Fitting a nanobody to a charged, helical face of RPAP2

A helical surface that mixes greasy and charged side chains asks two things of a binder: cover the hydrocarbon, and give any charge that gets buried a partner to replace water. The target here, the putative RNA polymerase II subunit B1 CTD phosphatase RPAP2 homolog from the melanogaster group of flies, offers such a surface, with valines and isoleucines among acidic and basic residues. All structures and outcomes below come from computation, and no affinity has been measured.

The target sequence: MTTEKGEQLRQQLIAAVVKKRAAIARAHEIVVRLLEPGIPEPEFLSLLCEIGPPNYSDIVDEREINKLCGYPLCSTVLENVPKQKYSISASKNKVYDITERKKFCSGYCFKASEYIKSQVPTSPLWLRDRETRPSFQLLPRNT

The starting nanobody: DVQLQASGGGSVQAGGSLRLSCVASQNLLDFYYMGWYRQVPGSQRERVALIAGSYISYAGSVEGRFTISRDNAKNSIYLQMNNLKPEDSAVYYCRAWAEGSYWGQGTQVTVSS

This is the structural model for those sequences.
Amino acid sequence: MTTEKGEQLRQQLIAAVVKKRAAIARAHEIVVRLLEPGIPEPEFLSLLCEIGPPNYSDIVDEREINKLCGYPLCSTVLENVPKQKYSISASKNKVYDITERKKFCSGYCFKASEYIKSQVPTSPLWLRDRETRPSFQLLPRNT
Amino acid sequence: DVQLQASGGGSVQAGGSLRLSCVASQNLLDFYYMGWYRQVPGSQRERVALIAGSYISYAGSVEGRFTISRDNAKNSIYLQMNNLKPEDSAVYYCRAWAEGSYWGQGTQVTVSS
């Protein structure tokens, strides 16, 4: 049963593996590109269709490592980043989980980042060449 | 199971140079990105340099002084560190990413004034 049909199937499987690896590699190139401050807004929006939510999270986390605000369109350096994941308010007698908020310079950048992350497609990266490109919306600055 | 072995650390005087090496247990083409990080005791680990395909990123503090490179034939990535400063003193770690993140053992770099 090693036939020309069997060889055609093997070639199709190899092509699929190559396509998948290329799409994942491209997404990681975009992660590294978005670690730099000062990316133009049109370029940022053009790259979002080539990444998934885990890649977006990697961008935010990798920016925090070098004390840069997690929102890719922001160039603000983070000062005195807390190492703890909880904050205690004695006046309000409450404990707050600040794990994600501490990665951003401001409440606006945190909200703006979550807003755009929610729009990043969740479909497999290697299947997106046939999908309609989303119209990404940025959070308005006057909030 | 991926193993990364970092080496090439040592002591130098300010203005000197060192070249760090990181040897992977498998083909570098299996990794999507690789890089160097450093850590001073009591501080968070800091990213120094990353390479992903054609893209390279450096921390601002090392730009123009450090160069990341790779040699696929030797399954190795390198960090050439020139014009070293005392603030470059740290334990340096290599990292590679594929289906997960892999870290090498650290190599100590000490720069004296």

Residues are numbered sequentially along each chain, without an antibody numbering scheme. At the start, the binder's CDR1 tyrosines, Tyr32 and Tyr33, lie against target His28, as does Trp97 of CDR3. In CDR2, Leu50, Ala52 and Tyr55 gather around target Val32, while binder Tyr37, Arg47 and Arg95 engage target Glu62. Each mutant is built on and compared with the template, the best design so far.

The first mutant is Tyr55Arg, and the modelled interface improves. The tyrosine hydrogen-bonded to target Arg26 and rested on Glu29, Val32 and Arg33. Arginine keeps only the Val32 and Arg33 contacts and puts two positive charges close together, so the contacts do not explain the gain. Arg55 joins the template.

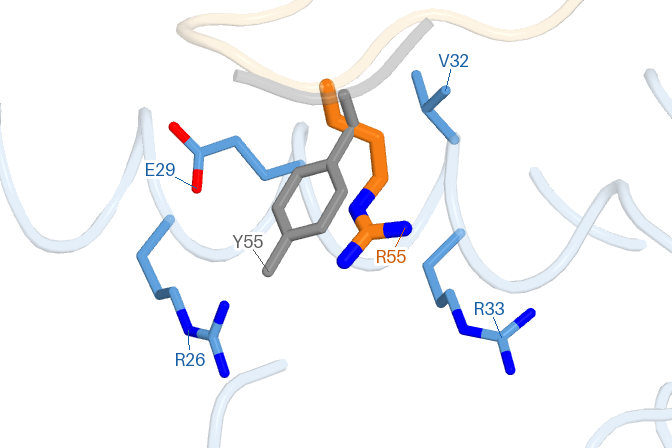
Tyr55Arg beside target Arg26, Glu29, Val32 and Arg33, with the old side chain gray, the new one orange and target residues blue. These views use one predicted model apiece and draw its polar contacts as dashes; some don't hold up in repeat predictions, and the text doesn't count them.

Leu50Trp scores far below the template. Leucine sits against target Val32, a natural pairing of aliphatic groups. With tryptophan the complex has no reliable predicted arrangement, perhaps because the broad ring cannot fit where leucine does.

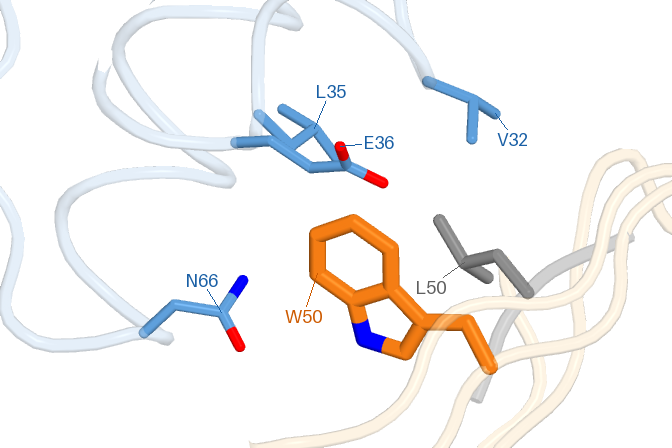
Leu50Trp with target Val32, Leu35, Glu36 and Asn66.

With Leu50Ser and Ser57Pro together, predicted affinity is much lower, and again the binding mode is uncertain. Serine gives up leucine's hydrophobic cover of target Val32, while proline constrains the backbone at a position that only grazed Val32 and Glu36. Either could be responsible.

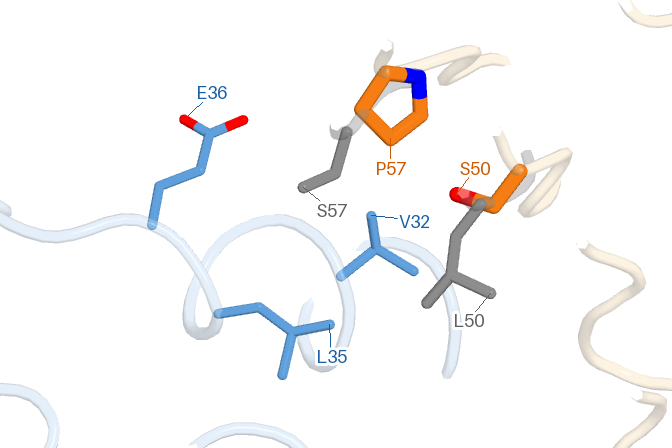
Leu50Ser and Ser57Pro near target Val32, Leu35 and Glu36.

Gly53Ser, in CDR2, leaves the modelled interface about the same. Glycine hardly reached target Glu29; now the backbone at 53 and the neighboring Ser54 both hydrogen-bond to it. Such bonds may merely replace those the glutamate makes with water. The template keeps glycine.

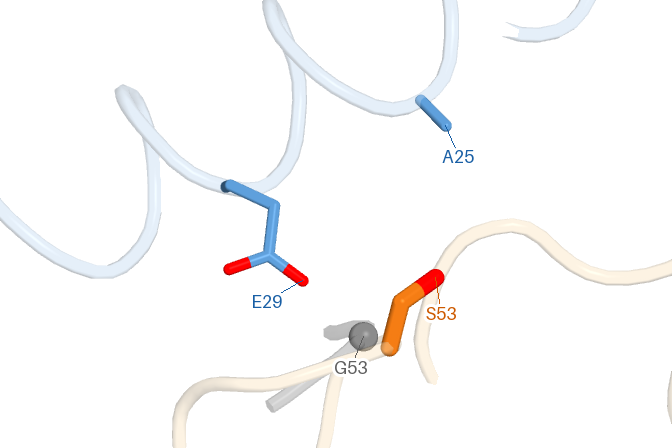
Gly53Ser with target Ala25 and Glu29.

Combining Ser54Asp with Arg55Tyr is predicted to weaken binding. The restored tyrosine lies on target Val32 and Arg33, and position 54 still only brushes Glu29. Undoing the earlier gain may be enough to account for this, though an aspartate near that glutamate could add repulsion.

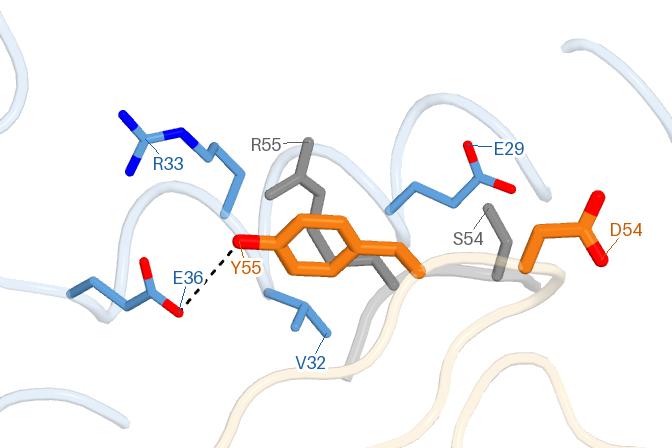
Ser54Asp and Arg55Tyr near target Glu29, Val32, Arg33 and Glu36.

Arg55Ala scores level with the template, so Arg55 stays. Alanine touches target Glu29 and Val32, giving up both the packing and the like-charge encounter with target Arg33. If a methyl group does as well, the earlier gain probably owed more to losing tyrosine than to acquiring arginine.

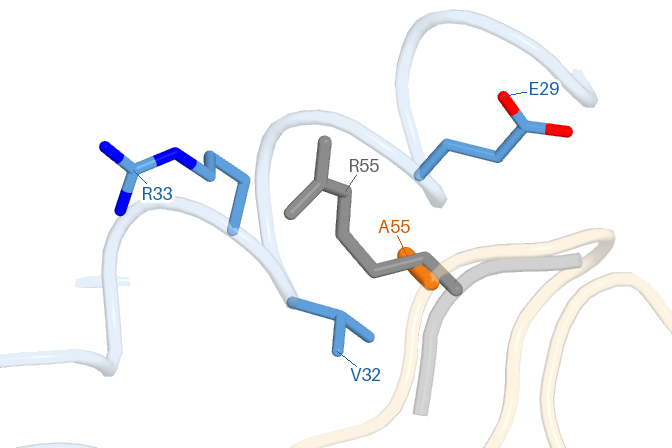
Arg55Ala with target Glu29, Val32 and Arg33.

When Tyr32Phe is paired with Ser57Gly, the modelled interface deteriorates. Tyr32 spanned target Ile24, Ala25 and His28, whereas phenylalanine holds only His28, and Gly57 loses a faint contact with Glu36. Binder Tyr33 picks up target Val31 and a hydrogen bond to Asp58, without making up the difference. Reduced coverage of the helix is a plausible cause, but a more flexible CDR2 could also contribute.

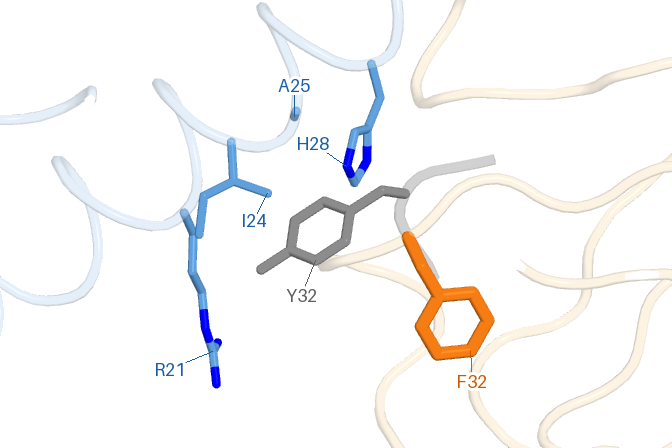
Tyr32Phe with target Arg21, Ile24, Ala25 and His28.

Leu50Phe plus Arg95Gly is predicted to weaken binding sharply. The pair puts a ring where leucine met target Val32 and removes the side chain that formed a salt bridge with Glu62. No dependable model of the complex emerges, and this mutant cannot separate the two effects.

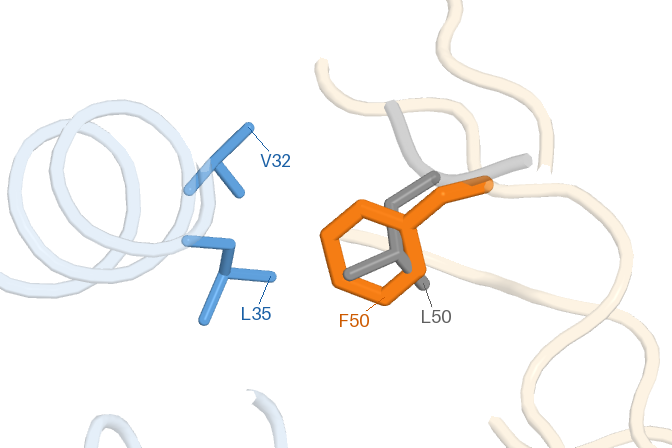
Leu50Phe with target Val32 and Leu35.

Ala59Thr with Trp97His scores above the template. Position 59, in CDR2, skims target Asn66 before and after. Histidine gives up the tryptophan's packing on target His28 and just reaches Asp58, while the backbone of binder Leu29 gains a hydrogen bond to target Arg21. A smaller residue at 97 may let CDR1 settle differently, but neither mutation can be credited alone. Both are carried forward.

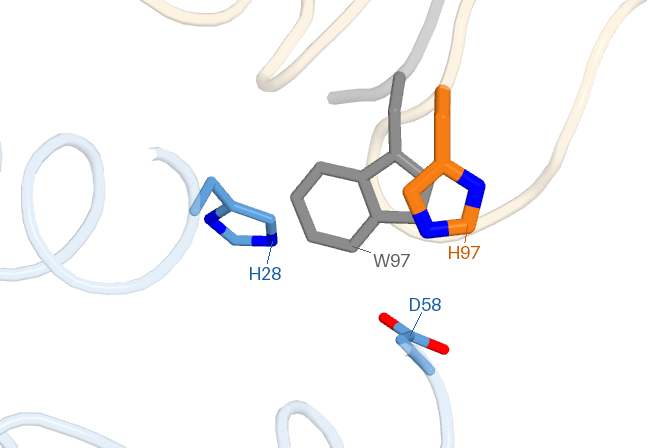
Trp97His with target His28 and Asp58.

For Tyr33Arg, predicted affinity is higher. The tyrosine simply leaned on target His28. Arginine hydrogen-bonds to that histidine, runs along Val31 and Val32, and forms a salt bridge with Asp58. It seems well suited to this mixed patch, with a hydrocarbon stem for the valines and a charged tip for the acid. Nearby, binder Asp30 gains a salt bridge to target Arg21. The template adopts this mutation.

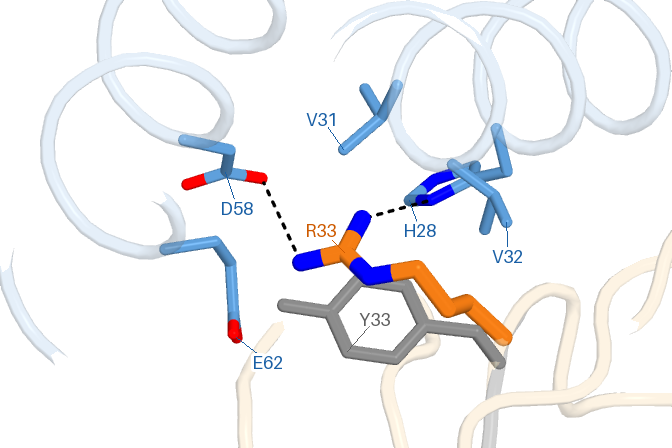
Tyr33Arg with target His28, Val31, Val32, Asp58 and Glu62.

Arg55Thr makes no appreciable difference to predicted binding and is not kept. Like alanine, threonine contacts target Glu29 and Val32 and leaves target Arg33 alone. Long and short side chains appear interchangeable here, with only the aromatic one faring worse.

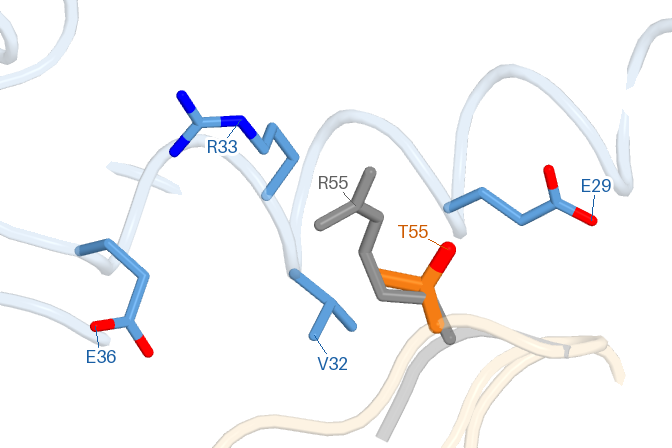
Arg55Thr with target Glu29, Val32, Arg33 and Glu36.

Leu29His and Gly53His together score about even with the template, which stays as it is. The hydrogen bond from position 29 to target Arg21 survives, as one would expect for a bond made by the backbone. His53 now rests on target Glu29, but as with serine, extra contact there brings no evident benefit.

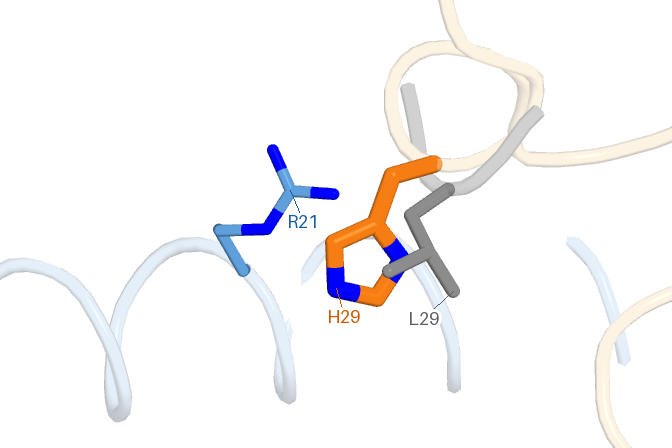
Leu29His with target Arg21.

With Ala52Asn, the modelled interface deteriorates badly. Alanine nestled against target His28 and Glu29. Asparagine stays on Glu29 and hydrogen-bonds to the His28 backbone, but the surroundings shift: binder Asp30 loses its salt bridge to target Arg21, and binder Arg33 leaves Val31 while gaining a bridge to Glu62. The larger, polar side chain probably disturbs a close fit, at a cost the new bonds cannot repay.

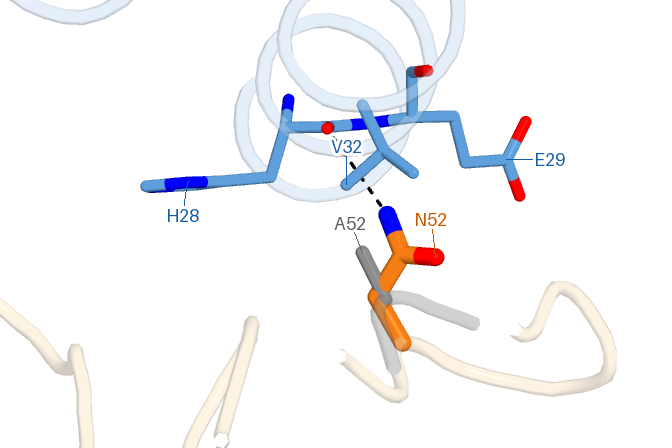
Ala52Asn with target His28, Glu29 and Val32.

Leu50Arg gives a much lower predicted affinity. Target Glu62 is in the neighborhood, yet the mutant finds no trustworthy placement. A long, charged side chain is presumably a poor substitute for leucine's compact contact with Val32.

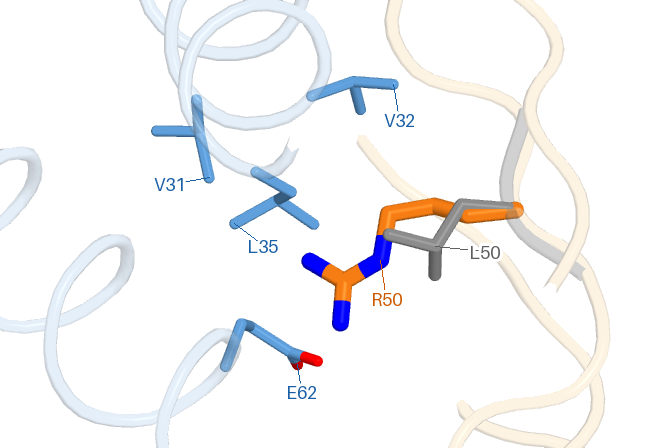
Leu50Arg, laid onto the earlier design's pose, with target Val31, Val32, Leu35 and Glu62.

The double mutant Arg33Gln and Leu50Phe falls far below the template. Glutamine has no charge with which to preserve the salt bridge to target Asp58, and the leucine on Val32 is gone too. The predicted complex is too uncertain to show which loss matters more.

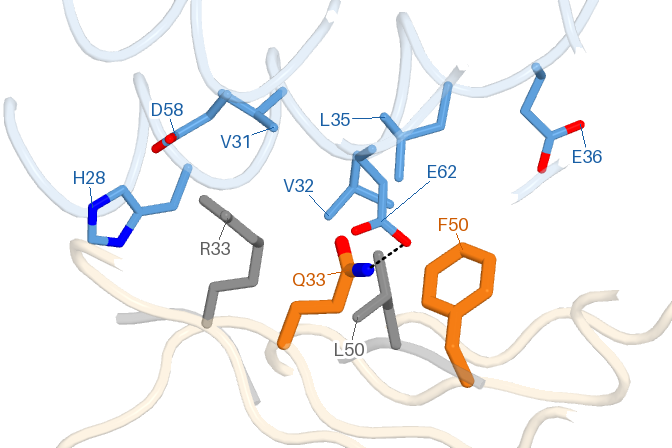
Arg33Gln and Leu50Phe among target His28, Val31, Val32, Leu35, Glu36, Asp58 and Glu62.

Leu50Phe on its own is predicted to weaken binding greatly. Here the ring can be seen reaching beyond target Val32 to Leu35 and Glu62, so touching more of the target is no guarantee of a better interface. It may crowd the site or shield the glutamate from water. This mutation could by itself account for both double mutants that contain it, which therefore say little about binder Arg95 or Arg33.

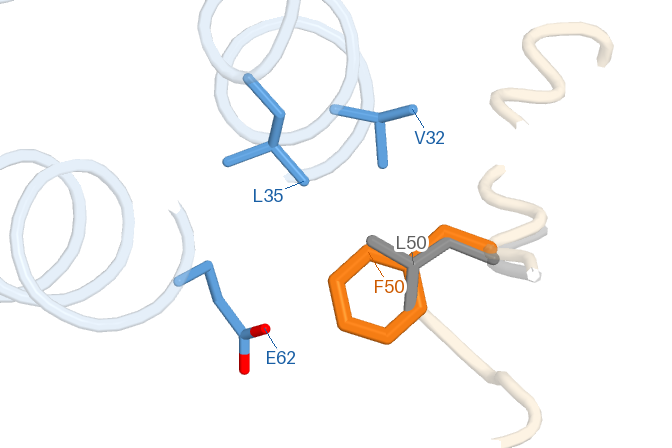
Leu50Phe with target Val32, Leu35 and Glu62.

The best design overall carries Tyr33Arg, Tyr55Arg, Ala59Thr and Trp97His. It scores far above the starting nanobody, and its interface is predicted with confidence.

Its sequence: DVQLQASGGGSVQAGGSLRLSCVASQNLLDFYRMGWYRQVPGSQRERVALIAGSRISYTGSVEGRFTISRDNAKNSIYLQMNNLKPEDSAVYYCRAHAEGSYWGQGTQVTVSS

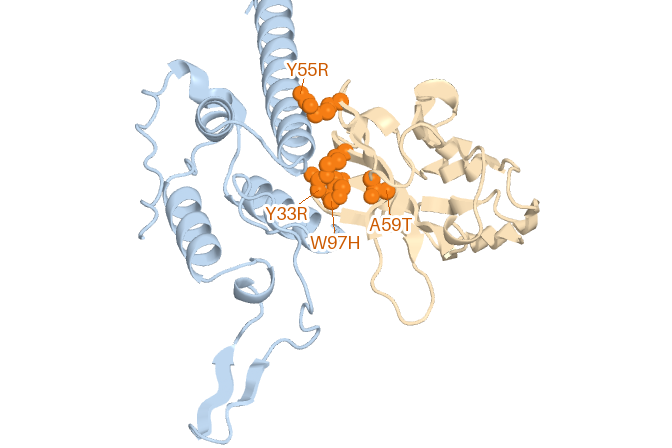
The final complex, with the target pale blue, the binder pale orange and side chains that differ from the start as orange spheres.

For this target, the predictions favor a close fit along the helix bearing His28 and Val32, with positive charges directed at the acids beside it. On the binder, that means leucine at 50 against target Val32, a small alanine at 52, and arginine at 33 reaching across the valines to target Asp58. Tyr32 is worth keeping, and His97 with Thr59 is favored as a pair. Binder Tyr37, Arg47 and Arg95 hold target Glu62, and Asp30 pairs with target Arg21, although none of these was changed in isolation.

Position 55 accepts arginine, alanine or threonine, and added contacts from position 53 to target Glu29 bring no predicted gain. The things to avoid are tyrosine at 55, asparagine at 52 and, above all, replacing Leu50, since every mutant with an aromatic, charged or small polar residue there scores far lower.